# Designing a minibinder for the bacterial S23 ribosomal protein

Target, bacterial S23 ribosomal protein: MRSHRQLTVWQRAIELAFAIYDLTKHFPPDEHFGLTSQLRRAAVSIPSNIAEGQSRDTRGEFRHFLGISRGSLAELQTQLVLAKGLHLGDPTAIDNCESLATEVTLMLIALQNSLPKQ

Starting minibinder: SEELRRKSAEALEKKRAVVKKLREHGHGKVADEVEAAVEGAVAAGNLSVIEQRIYIMDQLLKAPPDFLESKAEFFVALFS

Modelled complex:
Amino acid sequence: MRSHRQLTVWQRAIELAFAIYDLTKHFPPDEHFGLTSQLRRAAVSIPSNIAEGQSRDTRGEFRHFLGISRGSLAELQTQLVLAKGLHLGDPTAIDNCESLATEVTLMLIALQNSLPKQ
Amino acid sequence: SEELRRKSAEALEKKRAVVKKLREHGHGKVADEVEAAVEGAVAAGNLSVIEQRIYIMDQLLKAPPDFLESKAEFFVALFS
């Protein structure tokens, strides 16, 4: 049975990924194999690893997959800084994506801290 | 199980609505991909996987037309 916290972080990660897909829809075609694909790959990885961790048998495994999601978040945040510096996409949408990424990061940290350390 | 059967039926009903919305807005290719991803999940019989697809299909049904295609592309990327 999934806890409310686990469901909430997964749902917020989905919202972040939607925002990334919406943002990158308007990136120029030159970025199709550049920042568009990189941002989208990181955005999909975050909820994928939360869900993978939730399906595992041990809390140590769950913590591990949450760590992978946090790594993907750090990658995505760096890529958003690059997109902003290159003036790609709507700047208001980039700011919204940055806020969502920070929120999901804080939720993942809280969830990891709620799990026993072995 | 009873819950698996119920959620499978719900997923298939929502699939039909999402696919119809996508085709009505000219997104037939991604509609086909969404259809395949949902049918694959139902065939595999994994309850949590089916529930995840239901959640995201609900968001697609609420999506404004301008971003419907990009949200559907995410669905396909997540579940393919």

All structures and binding changes here are computational predictions, not experimental observations.

## Helix 4 and its neighbours

Variant 1 is F67T+L78G. On binder helix 4, Phe67 lies against target Asp22 and Leu78 against target Ser48. Is the pair expected to enhance or reduce affinity?

Result: It is expected to enhance affinity, and becomes the running best. Thr67 still meets Asp22, Gly78 only grazes target Val44 and Ser48, and binder Phe79 now reaches target Trp10 and Ile14. A small polar residue may suit the aspartate, and the new hydrophobic contacts may help, but neither substitution can be credited alone.

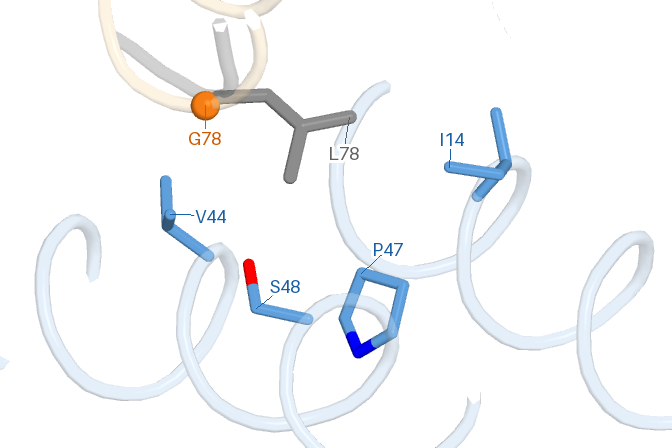
L78G near target Ile14, Val44, Pro47 and Ser48, with the old side chain gray, the new one orange and target residues blue. The close-ups each come from a single predicted structure, whose polar contacts are dashed; the text goes by what most predictions agree on, which may be fewer bonds.

Variant 2 is D66L+A77M, both on helix 4. Binder Asp66 has a backbone hydrogen bond with target Lys25, and Ala77 brushes target Tyr21 and Val44. Does the pair improve predicted complementarity at the interface?

Result: No, predicted binding worsens greatly, and the variant is dropped. No reliable binding arrangement emerges, so the cause is uncertain; methionine may crowd a space that fits alanine.

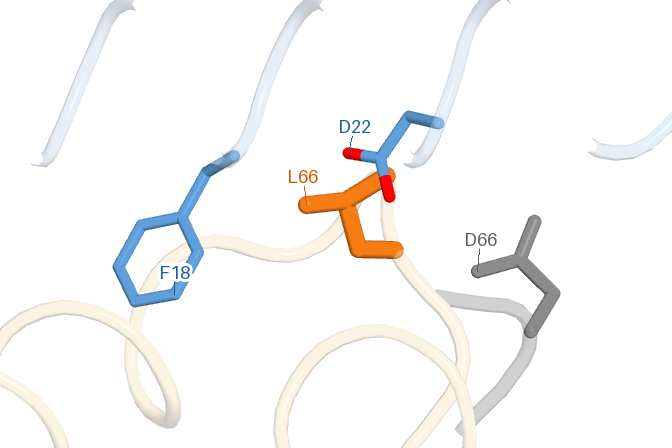
D66L, overlaid on the earlier design's pose, with target Phe18 and Asp22.

Variant 3 is E51Y+T67L+K71N. Binder Glu51, on helix 3, has no lasting target contact, and Thr67 touches target Asp22. Lys71, on helix 4, rests against target Phe18 and forms a salt bridge with Asp22. Is this variant predicted to outperform the running best at binding?

Result: No, it is predicted to underperform badly and cannot be placed on the target with confidence. Removing the positive charge opposite Asp22 is a plausible contributor.

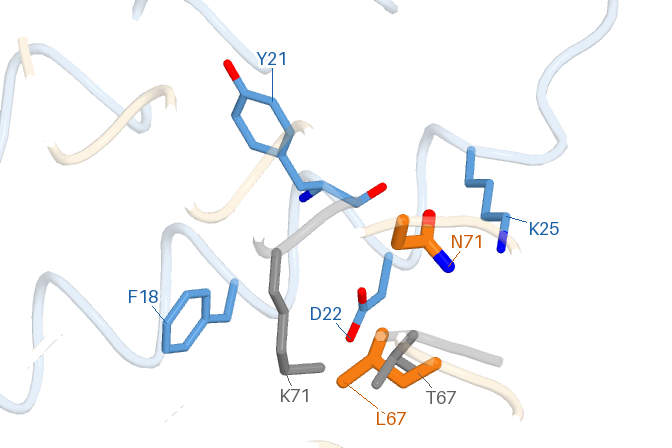
T67L+K71N, overlaid on the earlier design's pose, with target Phe18, Tyr21, Asp22 and Lys25.

Variant 4 is Y55A+K71Y. Binder Tyr55, on helix 3, covers target Trp10, Gln11 and Ile14, while Lys71 engages target Phe18 and Asp22. Is affinity expected to rise or fall?

Result: It is expected to fall sharply, with no well-defined complex. The variant gives up both the ring at 55 and the charge at 71, and their effects cannot be separated here.

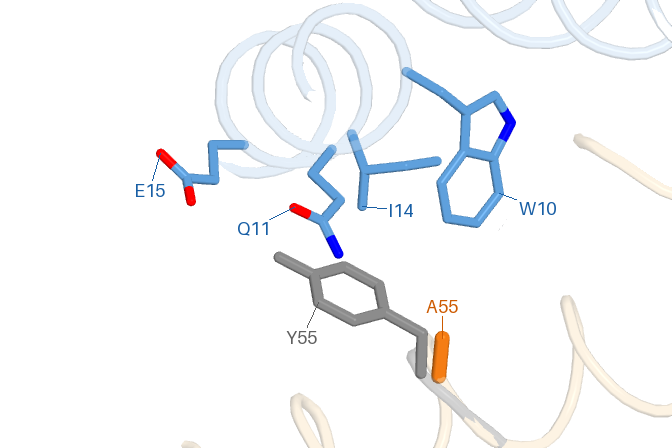
Y55A beside target Trp10, Gln11, Ile14 and Glu15.

Variant 5 is E35R. Binder Glu35 sits on helix 2 and makes no consistent contact with the target. Does reversing its charge improve the modelled fit?

Result: No, predicted binding is essentially unchanged, and variant 1 remains the running best. Arg35 finds no regular partner either, which probably explains why the charge matters so little.

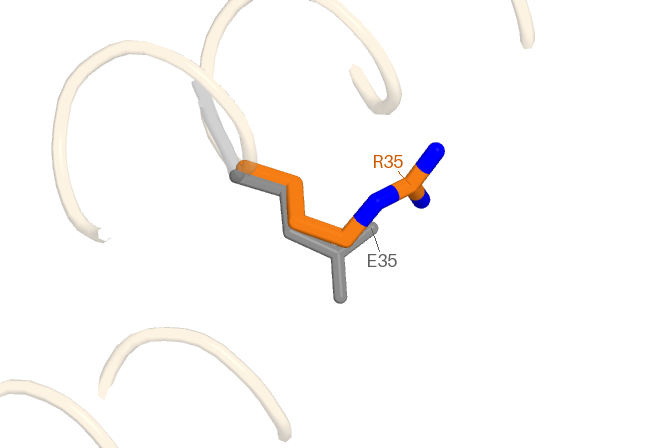
E35R, with no target residue near enough to draw.

## Around target Ile14 and Phe18

Variant 6 is F74L+F79Q, both on helix 4. Binder Phe74 nestles among target Ile14, Ala17, Phe18, Tyr21 and Val44, and Phe79 meets target Trp10 and Ile14. Is this variant computed to bind better than the running best?

Result: No, it is computed to bind far worse, and its position on the target is unresolved. Leucine may underfill the hydrophobic patch around position 74, while polar glutamine may be a poor partner for Trp10 and Ile14.

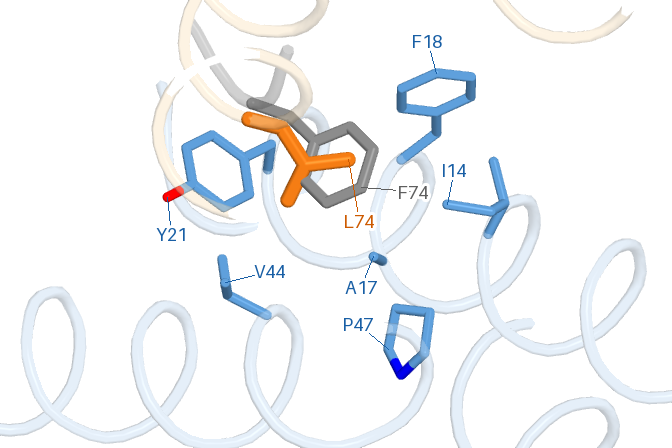
F74L among target Ile14, Ala17, Phe18, Tyr21, Val44 and Pro47.

Variant 7 is I56M+S70P+G78I. Binder Ile56, on helix 3, contacts target Trp10, Ile14 and Phe18. On helix 4, Ser70 touches target Tyr21 and hydrogen-bonds to Asp22, while Gly78 skims target Val44 and Ser48. Is the combination expected to be affinity-enhancing or affinity-reducing?

Result: It is expected to be strongly reducing, and yields no trustworthy complex. Proline lacks serine's hydroxyl and the backbone NH that helices rely on, so it is a reasonable suspect, though the other substitutions may contribute.

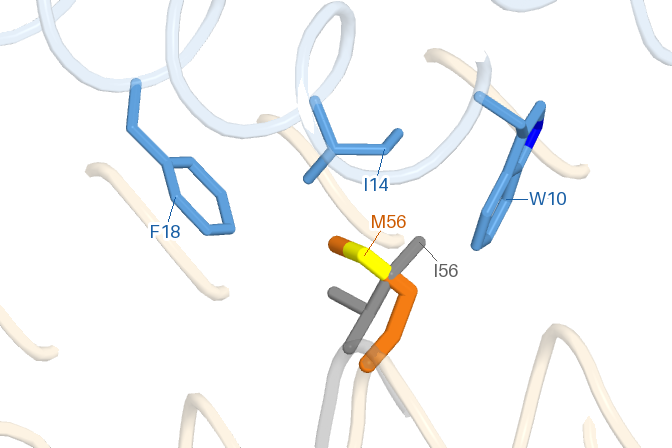
I56M facing target Trp10, Ile14 and Phe18.

Variant 8 is K71W+G78M. It replaces the binder lysine that engages target Phe18 and Asp22, and the glycine near target Val44 and Ser48. Do these larger side chains improve predicted complementarity?

Result: No, predicted binding worsens. Trp71 contacts target Ile14 and Phe18, and Met78 reaches target Trp10, Ile14 and Pro47. However, Asp22 loses its salt bridge and its hydrogen bond with binder Ser70. Binder Thr67 trades Asp22 for Phe18, which binder Gln59 no longer touches. Stripping the aspartate of its partners may outweigh the added hydrophobic contact.

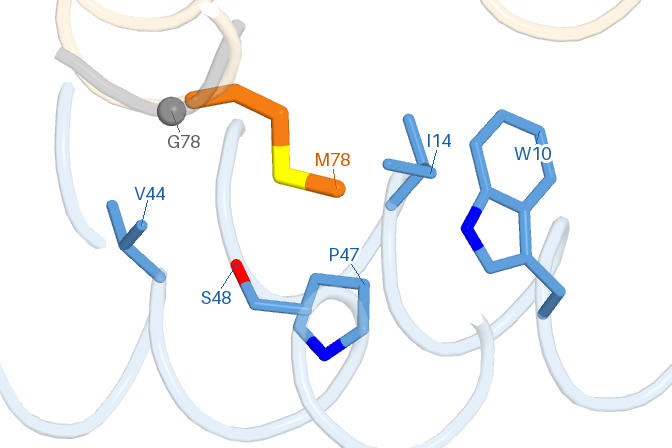
G78M with target Trp10, Ile14, Val44, Pro47 and Ser48.

Variant 9 is E51I+S70L+F74Y. Binder Glu51 has no regular target partner, Ser70 meets target Tyr21 and Asp22, and Phe74 occupies the hydrophobic patch around target Ala17. Is this variant predicted to outperform the running best?

Result: No, its predicted binding falls far short, with no dependable structure of the complex. Tyrosine may bury a hydroxyl in nonpolar surroundings, and leucine may be too bulky at 70; neither idea is tested separately.

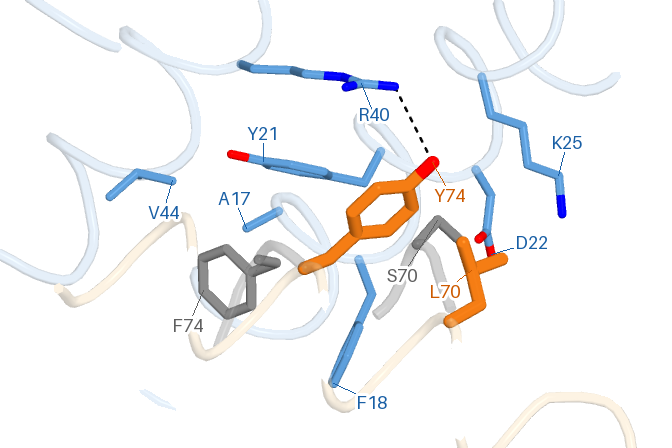
F74Y+S70L with target Ala17, Phe18, Tyr21, Asp22, Lys25, Arg40 and Val44.

Variant 10 is Q59M+G78T. Binder Gln59, on helix 3, leans on target Phe18, and Gly78 makes slight contact with target Val44 and Ser48. Is the pair expected to strengthen or weaken binding?

Result: It is expected to weaken binding greatly. Met59 touches target Ile14 as well as Phe18, while Thr78 engages no more than glycine does. Binder Tyr55 loses Ile14, and binder Phe79 loses target Trp10 and Ile14. Methionine may disturb neighbouring side chains, or β-branched threonine may suit the helix poorly, but the contacts do not clearly explain so large a drop.

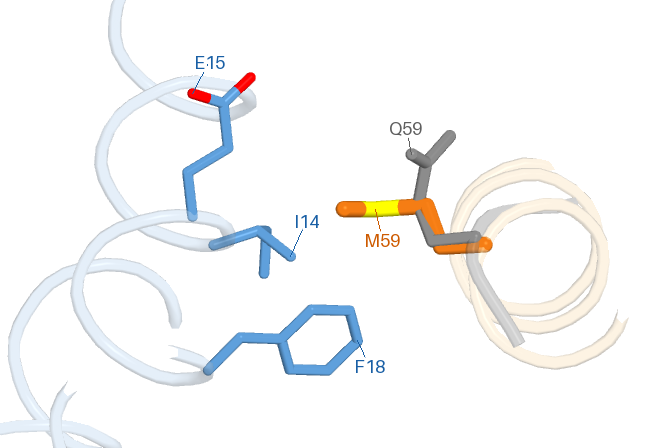
Q59M beside target Ile14, Glu15 and Phe18.

Variant 11 is Q52I+K71M+G78P. Binder Gln52, on helix 3, lies against target Trp10; Lys71 meets target Phe18 and Asp22; and Gly78 grazes target Val44 and Ser48. Does this set improve the modelled interface?

Result: No, predicted binding is much worse, and the binder has no settled placement. Methionine keeps roughly lysine's length but cannot form a salt bridge, and proline may distort helix 4. Either could contribute, as could the change at 52.

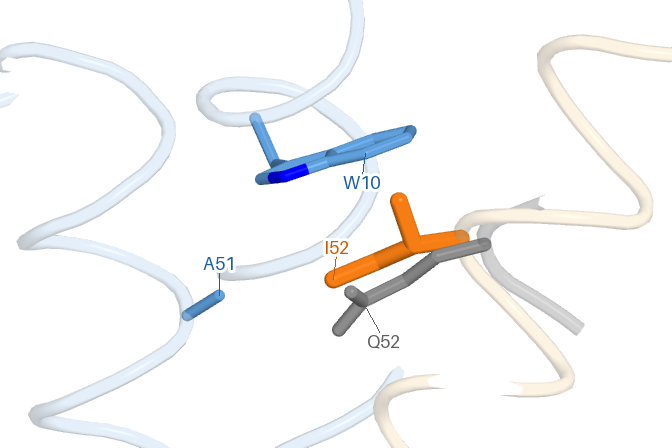
Q52I near target Trp10 and Ala51.

## Between target Phe18 and Asp22

Variant 12 is T67S, which removes a methyl group from the binder threonine touching target Asp22. Is it predicted to outperform the running best, still variant 1?

Result: No, they are predicted to perform alike, so Thr67 stays. Ser67 makes only faint contact with Asp22, suggesting that the methyl group contributes little.

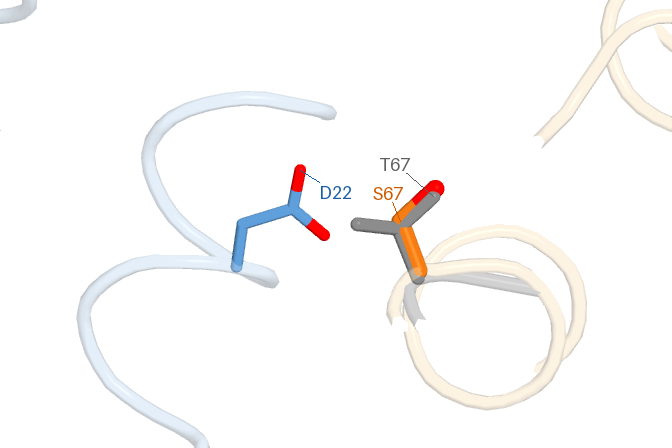
T67S next to target Asp22.

Variant 13 is K71R. Binder Lys71 lies along target Phe18 and pairs its charge with target Asp22. Is the substitution expected to enhance or reduce affinity?

Result: It is expected to enhance affinity, and Arg71 joins the running best. Arginine keeps both interactions, although binder Ser70 loses its hydrogen bond to Asp22. No new partner accounts for the gain; the broad, flat guanidinium group may pair better with the carboxylate or lie better against the ring.

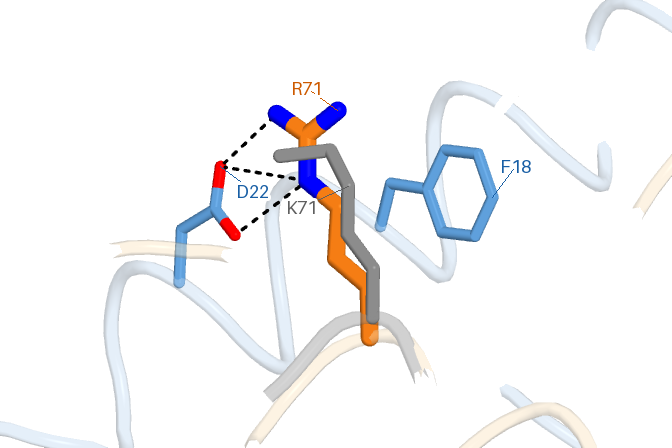
K71R with target Phe18 and Asp22.

Variant 14 is A44G+Q59L. Binder Ala44, on helix 2, has no sustained target contact, and Gln59 touches target Phe18. Does the pair improve predicted complementarity?

Result: No, predicted binding deteriorates severely, leaving no credible complex to inspect. Glycine may destabilize helix 2, or position 59 may favor a polar residue, which would also fit variant 10.

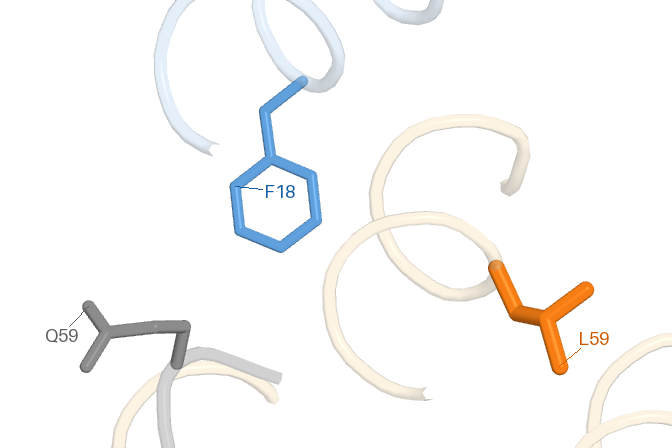
Q59L, overlaid on the earlier design's pose, with target Phe18.

## Around target Trp10 and Pro47

Variant 15 is E35R+R53Q+G78M. Binder Glu35 on helix 2 and Arg53 on helix 3 lack persistent target contacts, while Gly78 brushes target Val44 and Ser48. Is this variant predicted to outperform the running best?

Result: Yes, it is predicted to bind better, and all three substitutions are carried forward. Arg35 and Gln53 remain unengaged, while Met78 settles against target Ile14, Val44 and Pro47. Binder Phe79 gives up target Trp10 and Ile14. Flexible methionine plausibly suits this nonpolar surface, though its effect is not isolated. Its presence here also suggests that K71W is the liability in variant 8.

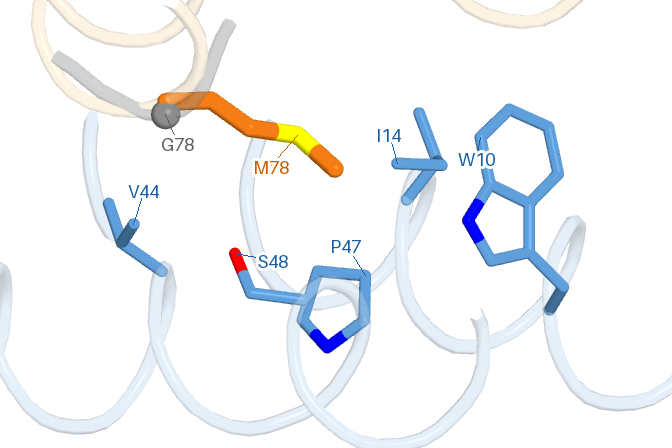
G78M facing target Trp10, Ile14, Val44, Pro47 and Ser48.

Variant 16 is Y55N, replacing the binder ring that spans target Trp10, Gln11 and Ile14. Is affinity expected to rise or fall?

Result: It is expected to stay about the same, and Tyr55 is retained. Asn55 touches only Trp10, so the ring's wider contacts appear dispensable. This points toward K71Y as the problem in variant 4, although alanine at 55 need not behave like asparagine.

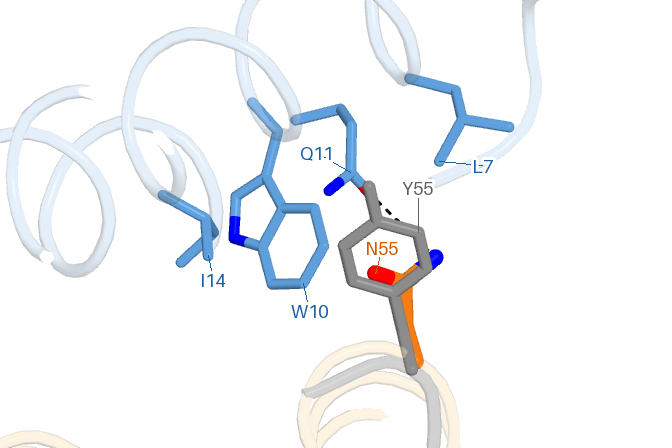
Y55N beside target Leu7, Trp10, Gln11 and Ile14.

Variant 17 is E51Q+Y55W+R71L. In the running best, binder Glu51 now forms a salt bridge with target Arg2. Tyr55 covers target Trp10, Gln11 and Ile14, and Arg71 engages target Phe18 and Asp22. Do these substitutions improve the modelled fit?

Result: No, predicted binding becomes far worse. Trp55 keeps tyrosine's partners and Leu71 still meets Phe18, but both salt bridges disappear. Binder Leu60 also loses contact with Phe18, and binder Thr67 with Asp22. The missing charge pairs are the likeliest cause.

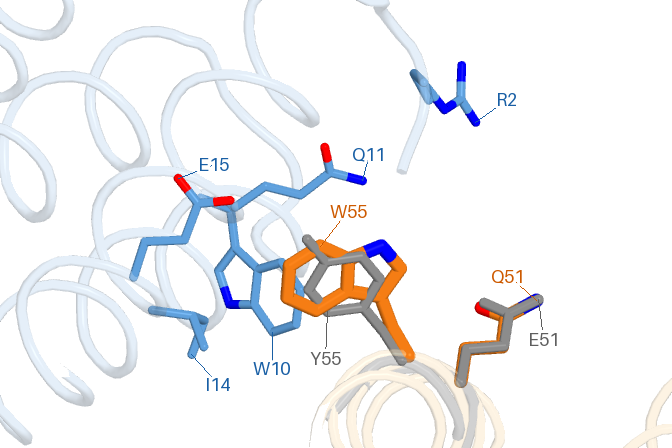
Y55W+E51Q with target Arg2, Trp10, Gln11, Ile14 and Glu15.

## The whole interface

The best design overall is variant 15, which differs from the start by E35R+R53Q+F67T+K71R+L78M and is predicted to bind far better, in a confidently modelled complex.

Final minibinder: SEELRRKSAEALEKKRAVVKKLREHGHGKVADEVRAAVEGAVAAGNLSVIEQQIYIMDQLLKAPPDTLESRAEFFVAMFS

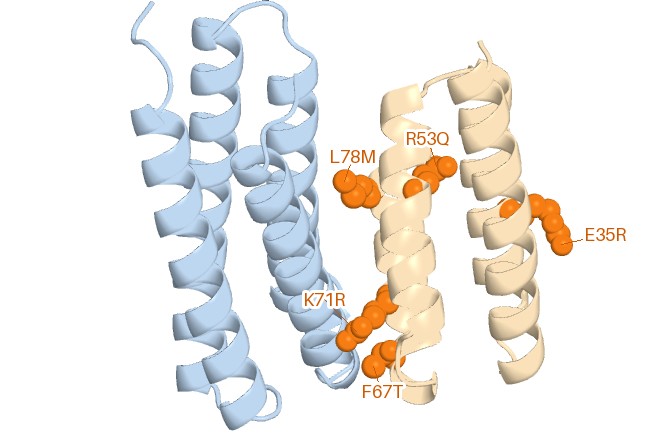
The final complex, with the target pale blue, the binder pale orange and side chains that differ from the start as orange spheres.

The predictions favor a binder whose helices 3 and 4 cover the target's hydrophobic face and match the charges around it. Binder Phe74 and Ile56 form the centre, over target Ile14 and Phe18, and Met78 extends the coverage to target Pro47. Binder Gln52 and Tyr55 meet target Trp10, with asparagine tolerated at 55, while binder Gln59 and Leu60 adjoin target Phe18.

The clearest predicted preference is a long, positive side chain at binder position 71, opposite target Asp22, with arginine ahead of lysine. Nearby, threonine or serine suits position 67. Binder Glu51 and Glu73 supply negative charges for target Arg2 and Arg40, respectively.

The predictions disfavor every variant that removes the charge at 71, replaces Phe74 or Ser70, makes 59 hydrophobic, or puts proline or a β-branched residue at 78, as well as the D66L+A77M pair. Each of these substitutions comes in combination with others, so they are choices to avoid provisionally.